Side-chain changes in a minibinder against a DUF302 protein

The target was a DUF302 domain-containing protein from Gammaproteobacteria.

Target sequence: MNKTLLTLLAALLLSSSTFATHTPIHSPTEEILVEHSVVKMQLAPGISIEDASQAMLSKAADLNLKLVGRQQTSKALQQRGIASPHIEIFQFCNPEDAAKMVRHDIIYASYMPCRIALVEDNNGTPWLTTLNLNMMISRSLLPDEIYRIAVSTNTKIMTIMTAGANGDF

Starting binder sequence: MKQRIDFSPNGDYTVVYGPEYEMSDEEEAEQFRKFARAISGASPEQRARHVEPLSQYLSPELRELLERVLRESE

All structures were computed rather than measured, so every effect on binding is a prediction.

The first mutant was D6->N/Y13->F. Binder D6 had no steady contact, while Y13, on the second strand, lay against target M135 and hydrogen-bonded to its backbone and to target N132. The mutant was a poorer predicted binder than the starting design, which remained the incumbent. It could not be placed reliably, leaving unclear whether the lost charge or the lost hydroxyl mattered.

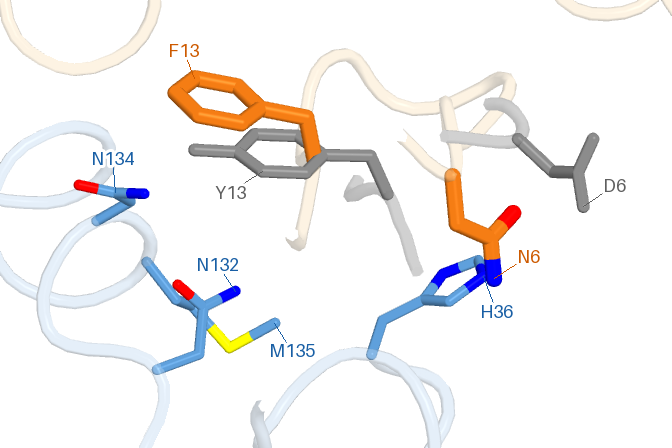
D6->N/Y13->F near target N132 and M135, with old side chains gray, new ones orange and target residues blue. These views use one predicted model apiece and draw its polar contacts as dashes; only those that persist from model to model count as bonds in the text.

Y13->F/H50->Q paired the same strand change with one in the second helix, where H50 touched target S138 and hydrogen-bonded to its backbone. The modelled interface deteriorated. No dependable pose emerged, though the repetition suggested that tyrosine's polar tip suited position 13.

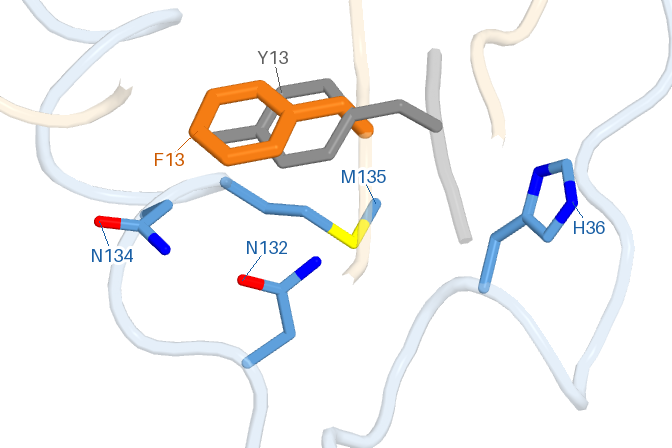
Y13->F beside target N132, N134 and M135.

In V16->R/Q46->K, the strand valine had rested on target K40 and W127, whereas helical Q46 had no steady partner. The pair was expected to hurt. Its contacts were uncertain, but arginine may have been repelled by target K40.

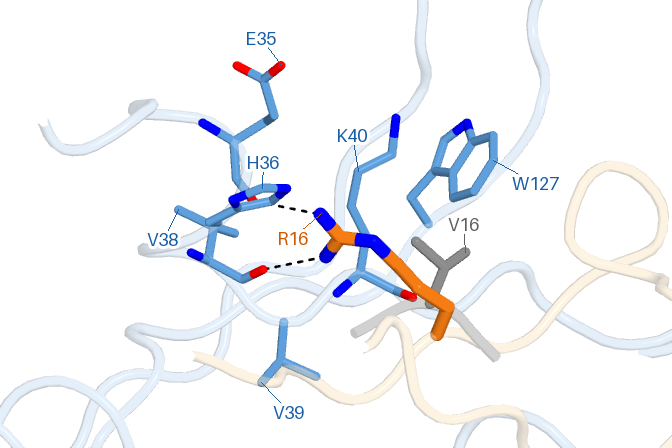
V16->R near target K40 and W127.

N10->D/E52->K altered a loop residue hydrogen-bonded to target E30 and a helix residue hydrogen-bonded to target Y147. It was predicted to destabilize the complex. Without a trustworthy pose, both an acid facing target E30 and the helical charge reversal remained plausible causes.

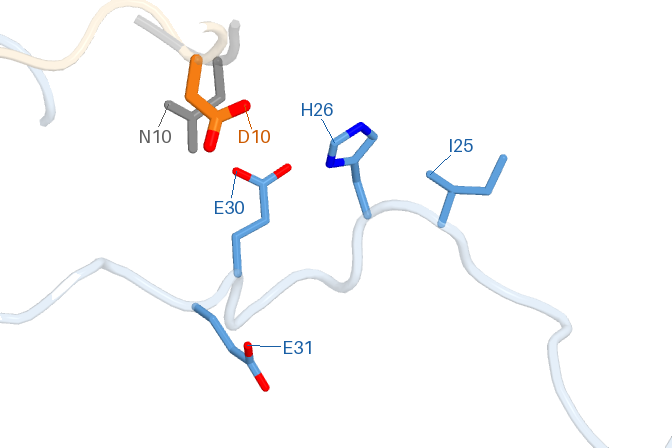
N10->D near target E30 and E31.

N10->D/Y13->F combined changes at the contacts with target E30 and M135. This made a poorer predicted binder with no settled placement. Each change removed a side-chain hydrogen-bond donor, but their effects could not be separated.

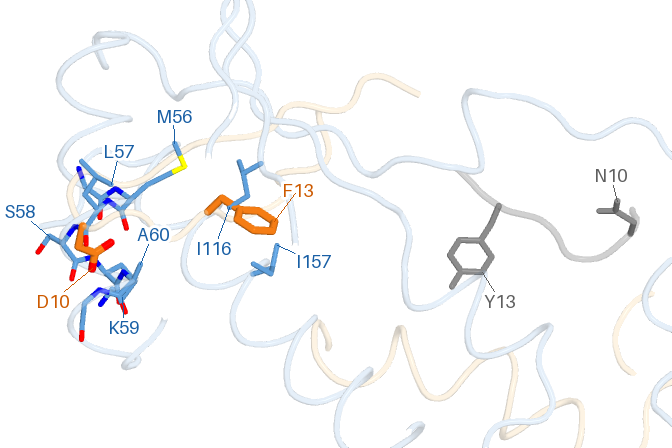
N10->D/Y13->F laid onto the incumbent's pose, with target M56, K59 and I157 drawn.

I39->L/E52->D changed a first-helix residue lacking steady target contact and shortened the glutamate that reached target Y147. The modelled interface deteriorated, and the pose was doubtful. Aspartate may have been too short, or leucine may have disturbed the binder's own packing.

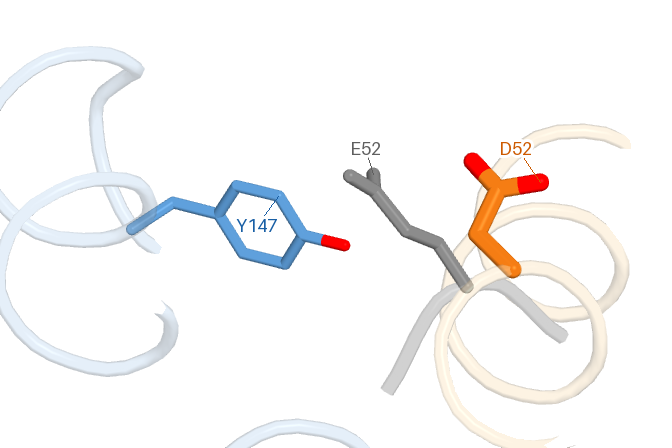
E52->D beside target Y147.

Y13->I/H50->D replaced the rings lying against target M135 and S138. Together the changes were expected to hurt. No reliable contacts were available, although isoleucine would probably cover less surface than tyrosine.

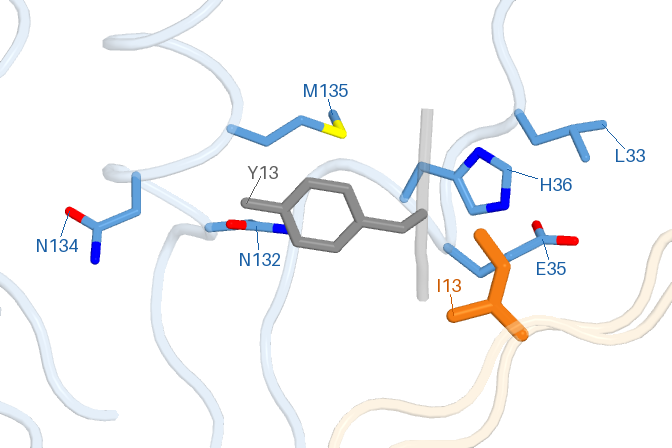
Y13->I laid onto the incumbent's pose, near target N132 and M135.

H50->Q/P53->A changed the histidine at target S138 and a helical proline that touched target N134 and Y147. The modelled interface improved, and this mutant became the incumbent. Q50 still touched target S138 without the hydrogen bond, A53 retained the contacts with target N134, and binder Y13 lost its bond to target M135. Alanine may have allowed a more regular helix, although its effect was not isolated.

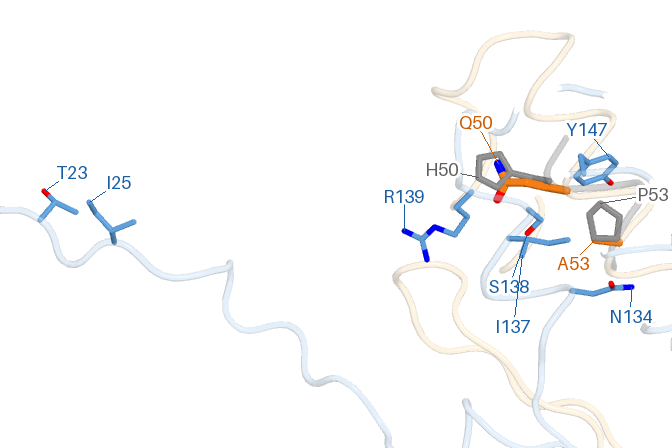
H50->Q/P53->A near target N134, S138 and Y147.

Next came R49->E/E52->Q. Binder R49 had formed a salt bridge with target D144 and a hydrogen bond to the backbone of target L142, while E52 engaged target Y147 and R148. The result was a far poorer predicted binder without a credible pose. Both salt bridges were probably forfeited, with an acid now facing target D144.

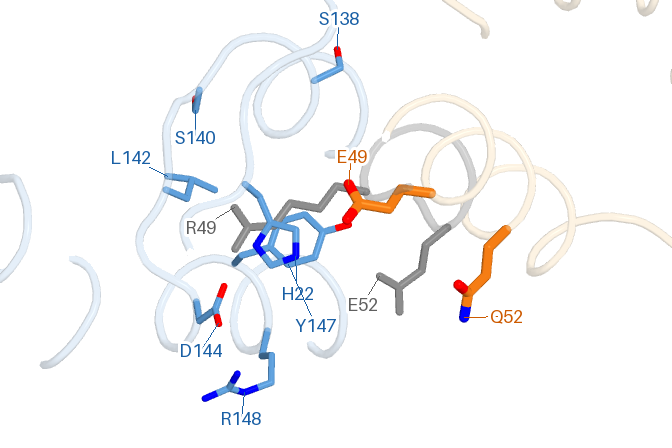
R49->E/E52->Q near target D144, Y147 and R148.

N10->K/R49->V replaced the same arginine along with the loop asparagine, which now contacted target E30 and R139. It was predicted to destabilize the complex severely. Placement was unresolved, but valine, like glutamate, could not supply the long, positive side chain that target D144 appeared to favor.

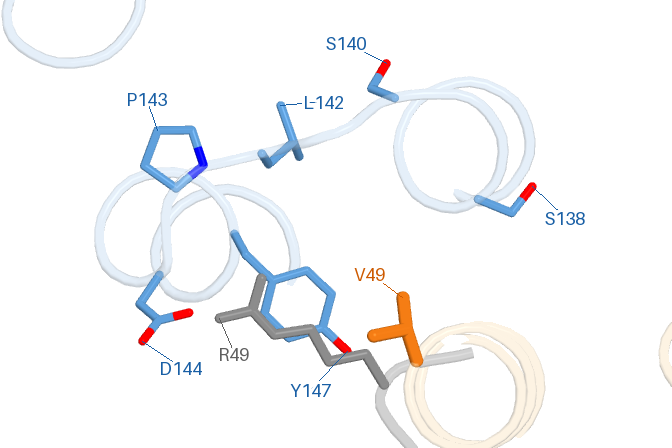
R49->V near target L142, D144 and Y147.

In S8->T/Y13->F, the first-strand serine had only grazed target L33 and H36, and the tyrosine contacted target N132 and M135. The modelled interface deteriorated. T8 brushed target H36, while F13 kept the backbone bond to target N132 and packed against N132 and N134. These contacts did not explain the decline, though every mutant containing F13 had fared worse.

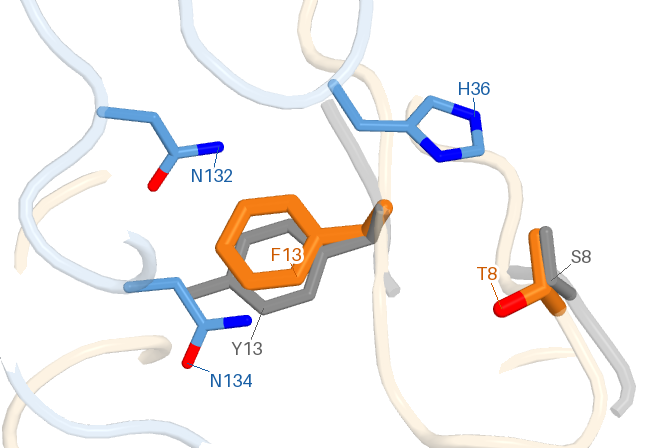
S8->T/Y13->F near target H36, N132 and N134, with the old binder laid onto the new pose.

S8->T/Q46->M repeated the serine change and replaced a glutamine that touched target L141 and hydrogen-bonded to the backbone of target S140. This better predicted binder became the incumbent. T8 settled against target H36, and M46 spread across target S138, S140 and L141. A flexible, nonpolar side chain plausibly suited that loop, though threonine may also have contributed.

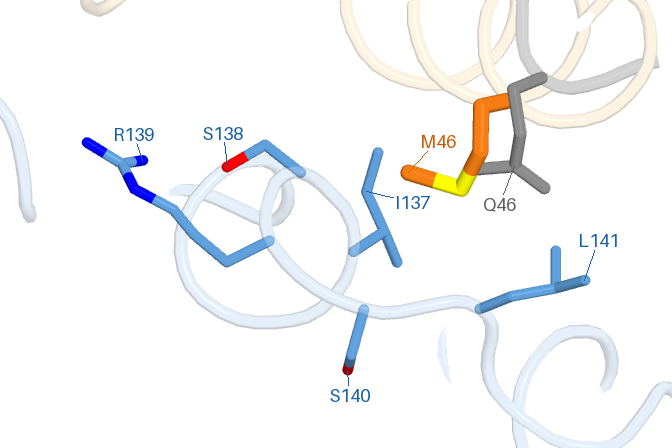
Q46->M beside target S138, S140 and L141.

N10->R/D12->N altered two neighbors of target R139: N10 scarcely reached it, while D12 formed a salt bridge with it and touched target H36. The changes were expected to hurt greatly. N12 kept the histidine contact but lost the bridge, and R10 brought positive charge near target R139. Attraction had probably given way to repulsion.

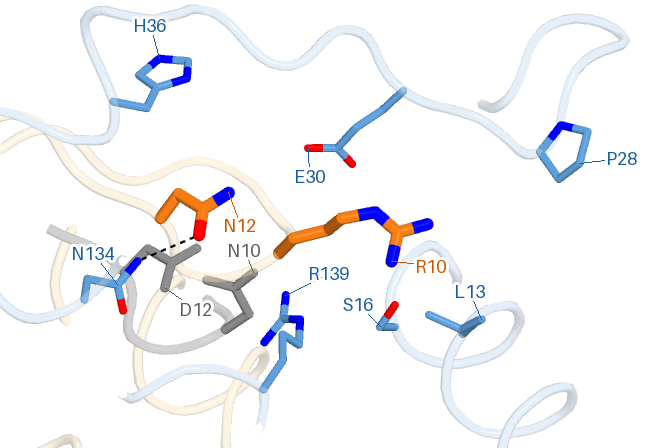
N10->R/D12->N near target H36 and R139.

In E45->Q/A53->G, the glutamate had lain on target L141 near the like-charged D144, and the alanine on target L133 and I137. The mutant was predicted to destabilize the complex. Q45 hardly touched target D144, and G53 made only a backbone hydrogen bond to target N134. Lost packing and glycine's flexibility may have outweighed any relief of repulsion.

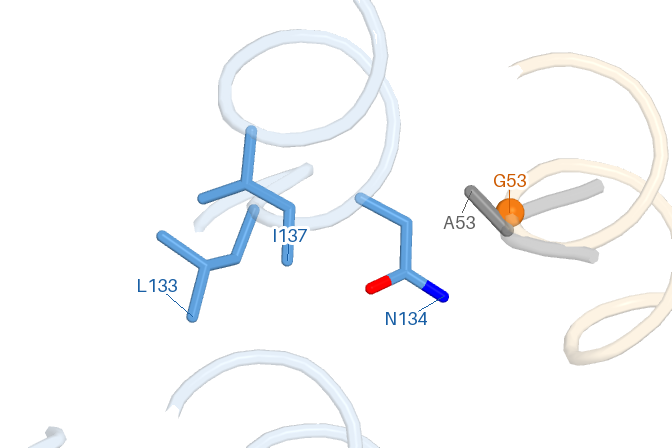
A53->G beside target L133, N134 and I137.

V15->T/E45->D shortened that glutamate and changed a valine that rested on target V39 and paired backbones with target K40. The modelled interface deteriorated sharply, leaving no convincing pose. A hydroxyl may have been costly at this nonpolar strand contact, and aspartate also tends to weaken helices.

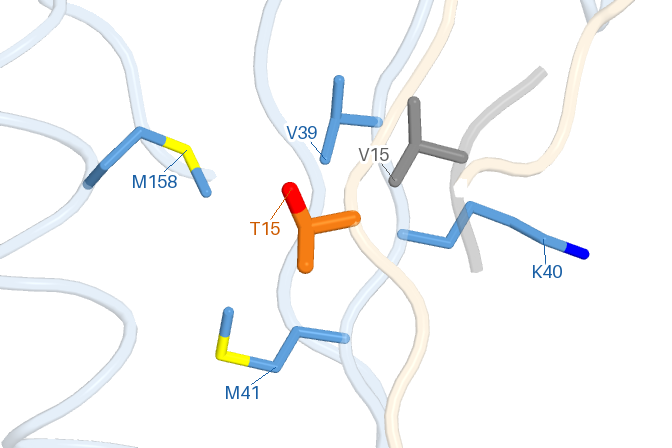
V15->T laid onto the incumbent's pose, near target V39 and K40.

T14->S/A42->K changed a strand threonine touching target E35 and H36 and a loop alanine with no steady partner. The pair was predicted to stabilize the complex and was carried forward. S14 only skimmed the same residues, while K42 hydrogen-bonded to the backbone of target S138. Lysine's reach offered a likely explanation, although neither change was tested alone.

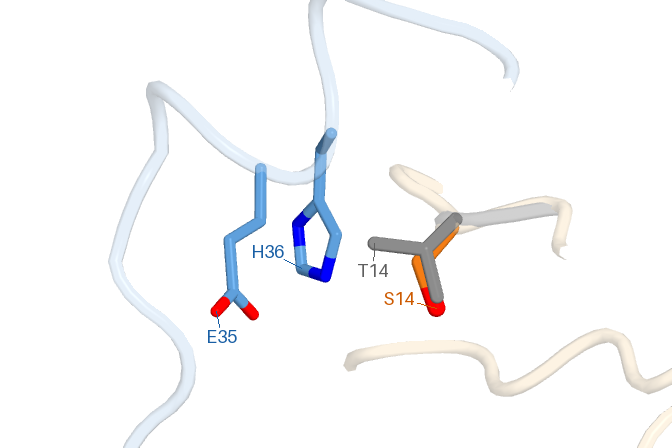
T14->S beside target E35 and H36.

Y17->D/K42->Q replaced that lysine and a tyrosine that covered target V39, M41 and M158 while pairing backbones with target K40 and Q42. A much poorer predicted binder resulted, and its position was indeterminate. A small charged residue probably could not substitute for a ring on this hydrophobic patch, and the bond to target S138 may also have suffered.

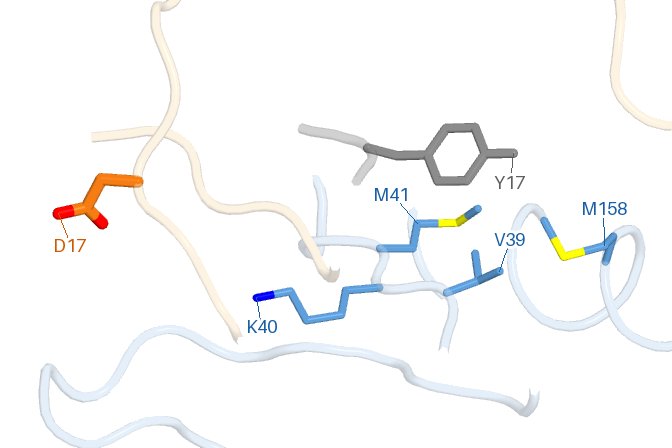
Y17->D laid onto the incumbent's pose, near target V39, M41 and M158.

V16->A/A53->G trimmed the valine on target W127 and the alanine on target L133 and I137. It was expected to hurt substantially. A16 touched target K40 instead, G53 offered only a backbone bond to target N134, and binder K42 and M46 lost contact with target S138. Removing nonpolar packing from both strand and helix probably loosened the fit.

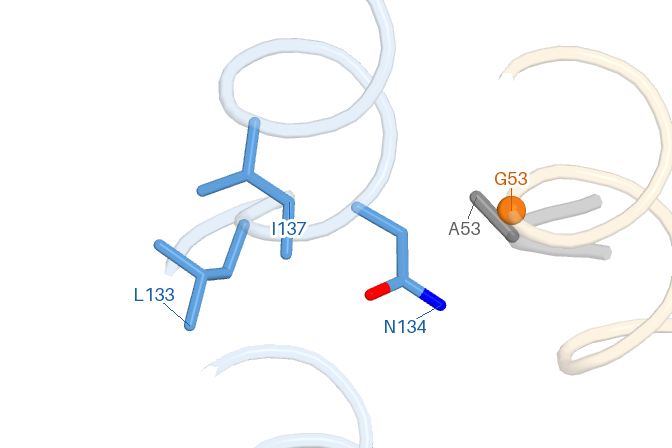
A53->G near target L133, N134 and I137.

The best design overall carried S8->T/T14->S/A42->K/Q46->M/H50->Q/P53->A. It was a far better predicted binder than the start, with a confidently modelled interface.

Final binder sequence: MKQRIDFTPNGDYSVVYGPEYEMSDEEEAEQFRKFARAISGKSPEMRARQVEALSQYLSPELRELLERVLRESE

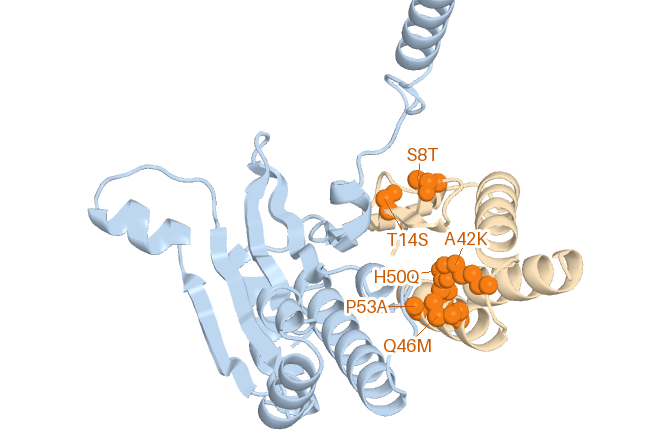
The final complex, with the target pale blue, the binder pale orange and side chains differing from the start as orange spheres.

The predictions favored a binder strand paired with target K40 and Q42, with nonpolar V15 and V16 against target V39 and W127 and aromatic Y17 over target V39, M41 and M158. They also favored keeping tyrosine at position 13, an acid at 12 opposite target R139, arginine at 49 opposite target D144, and glutamate at 52 beside target Y147. In the second helix, the preferred design placed methionine at 46 and glutamine at 50 around target S138, and alanine at 53 against target L133 and I137, while the untested Y57 shared the hydrophobic patch with Y17. A lysine at loop position 42 added a bond to the target backbone.

Because changes came in pairs, these individual preferences remained inferences. The predictions argued against trading salt bridges for like charges, placing polar or smaller side chains at the strand's hydrophobic contacts, and putting glycine or proline at position 53.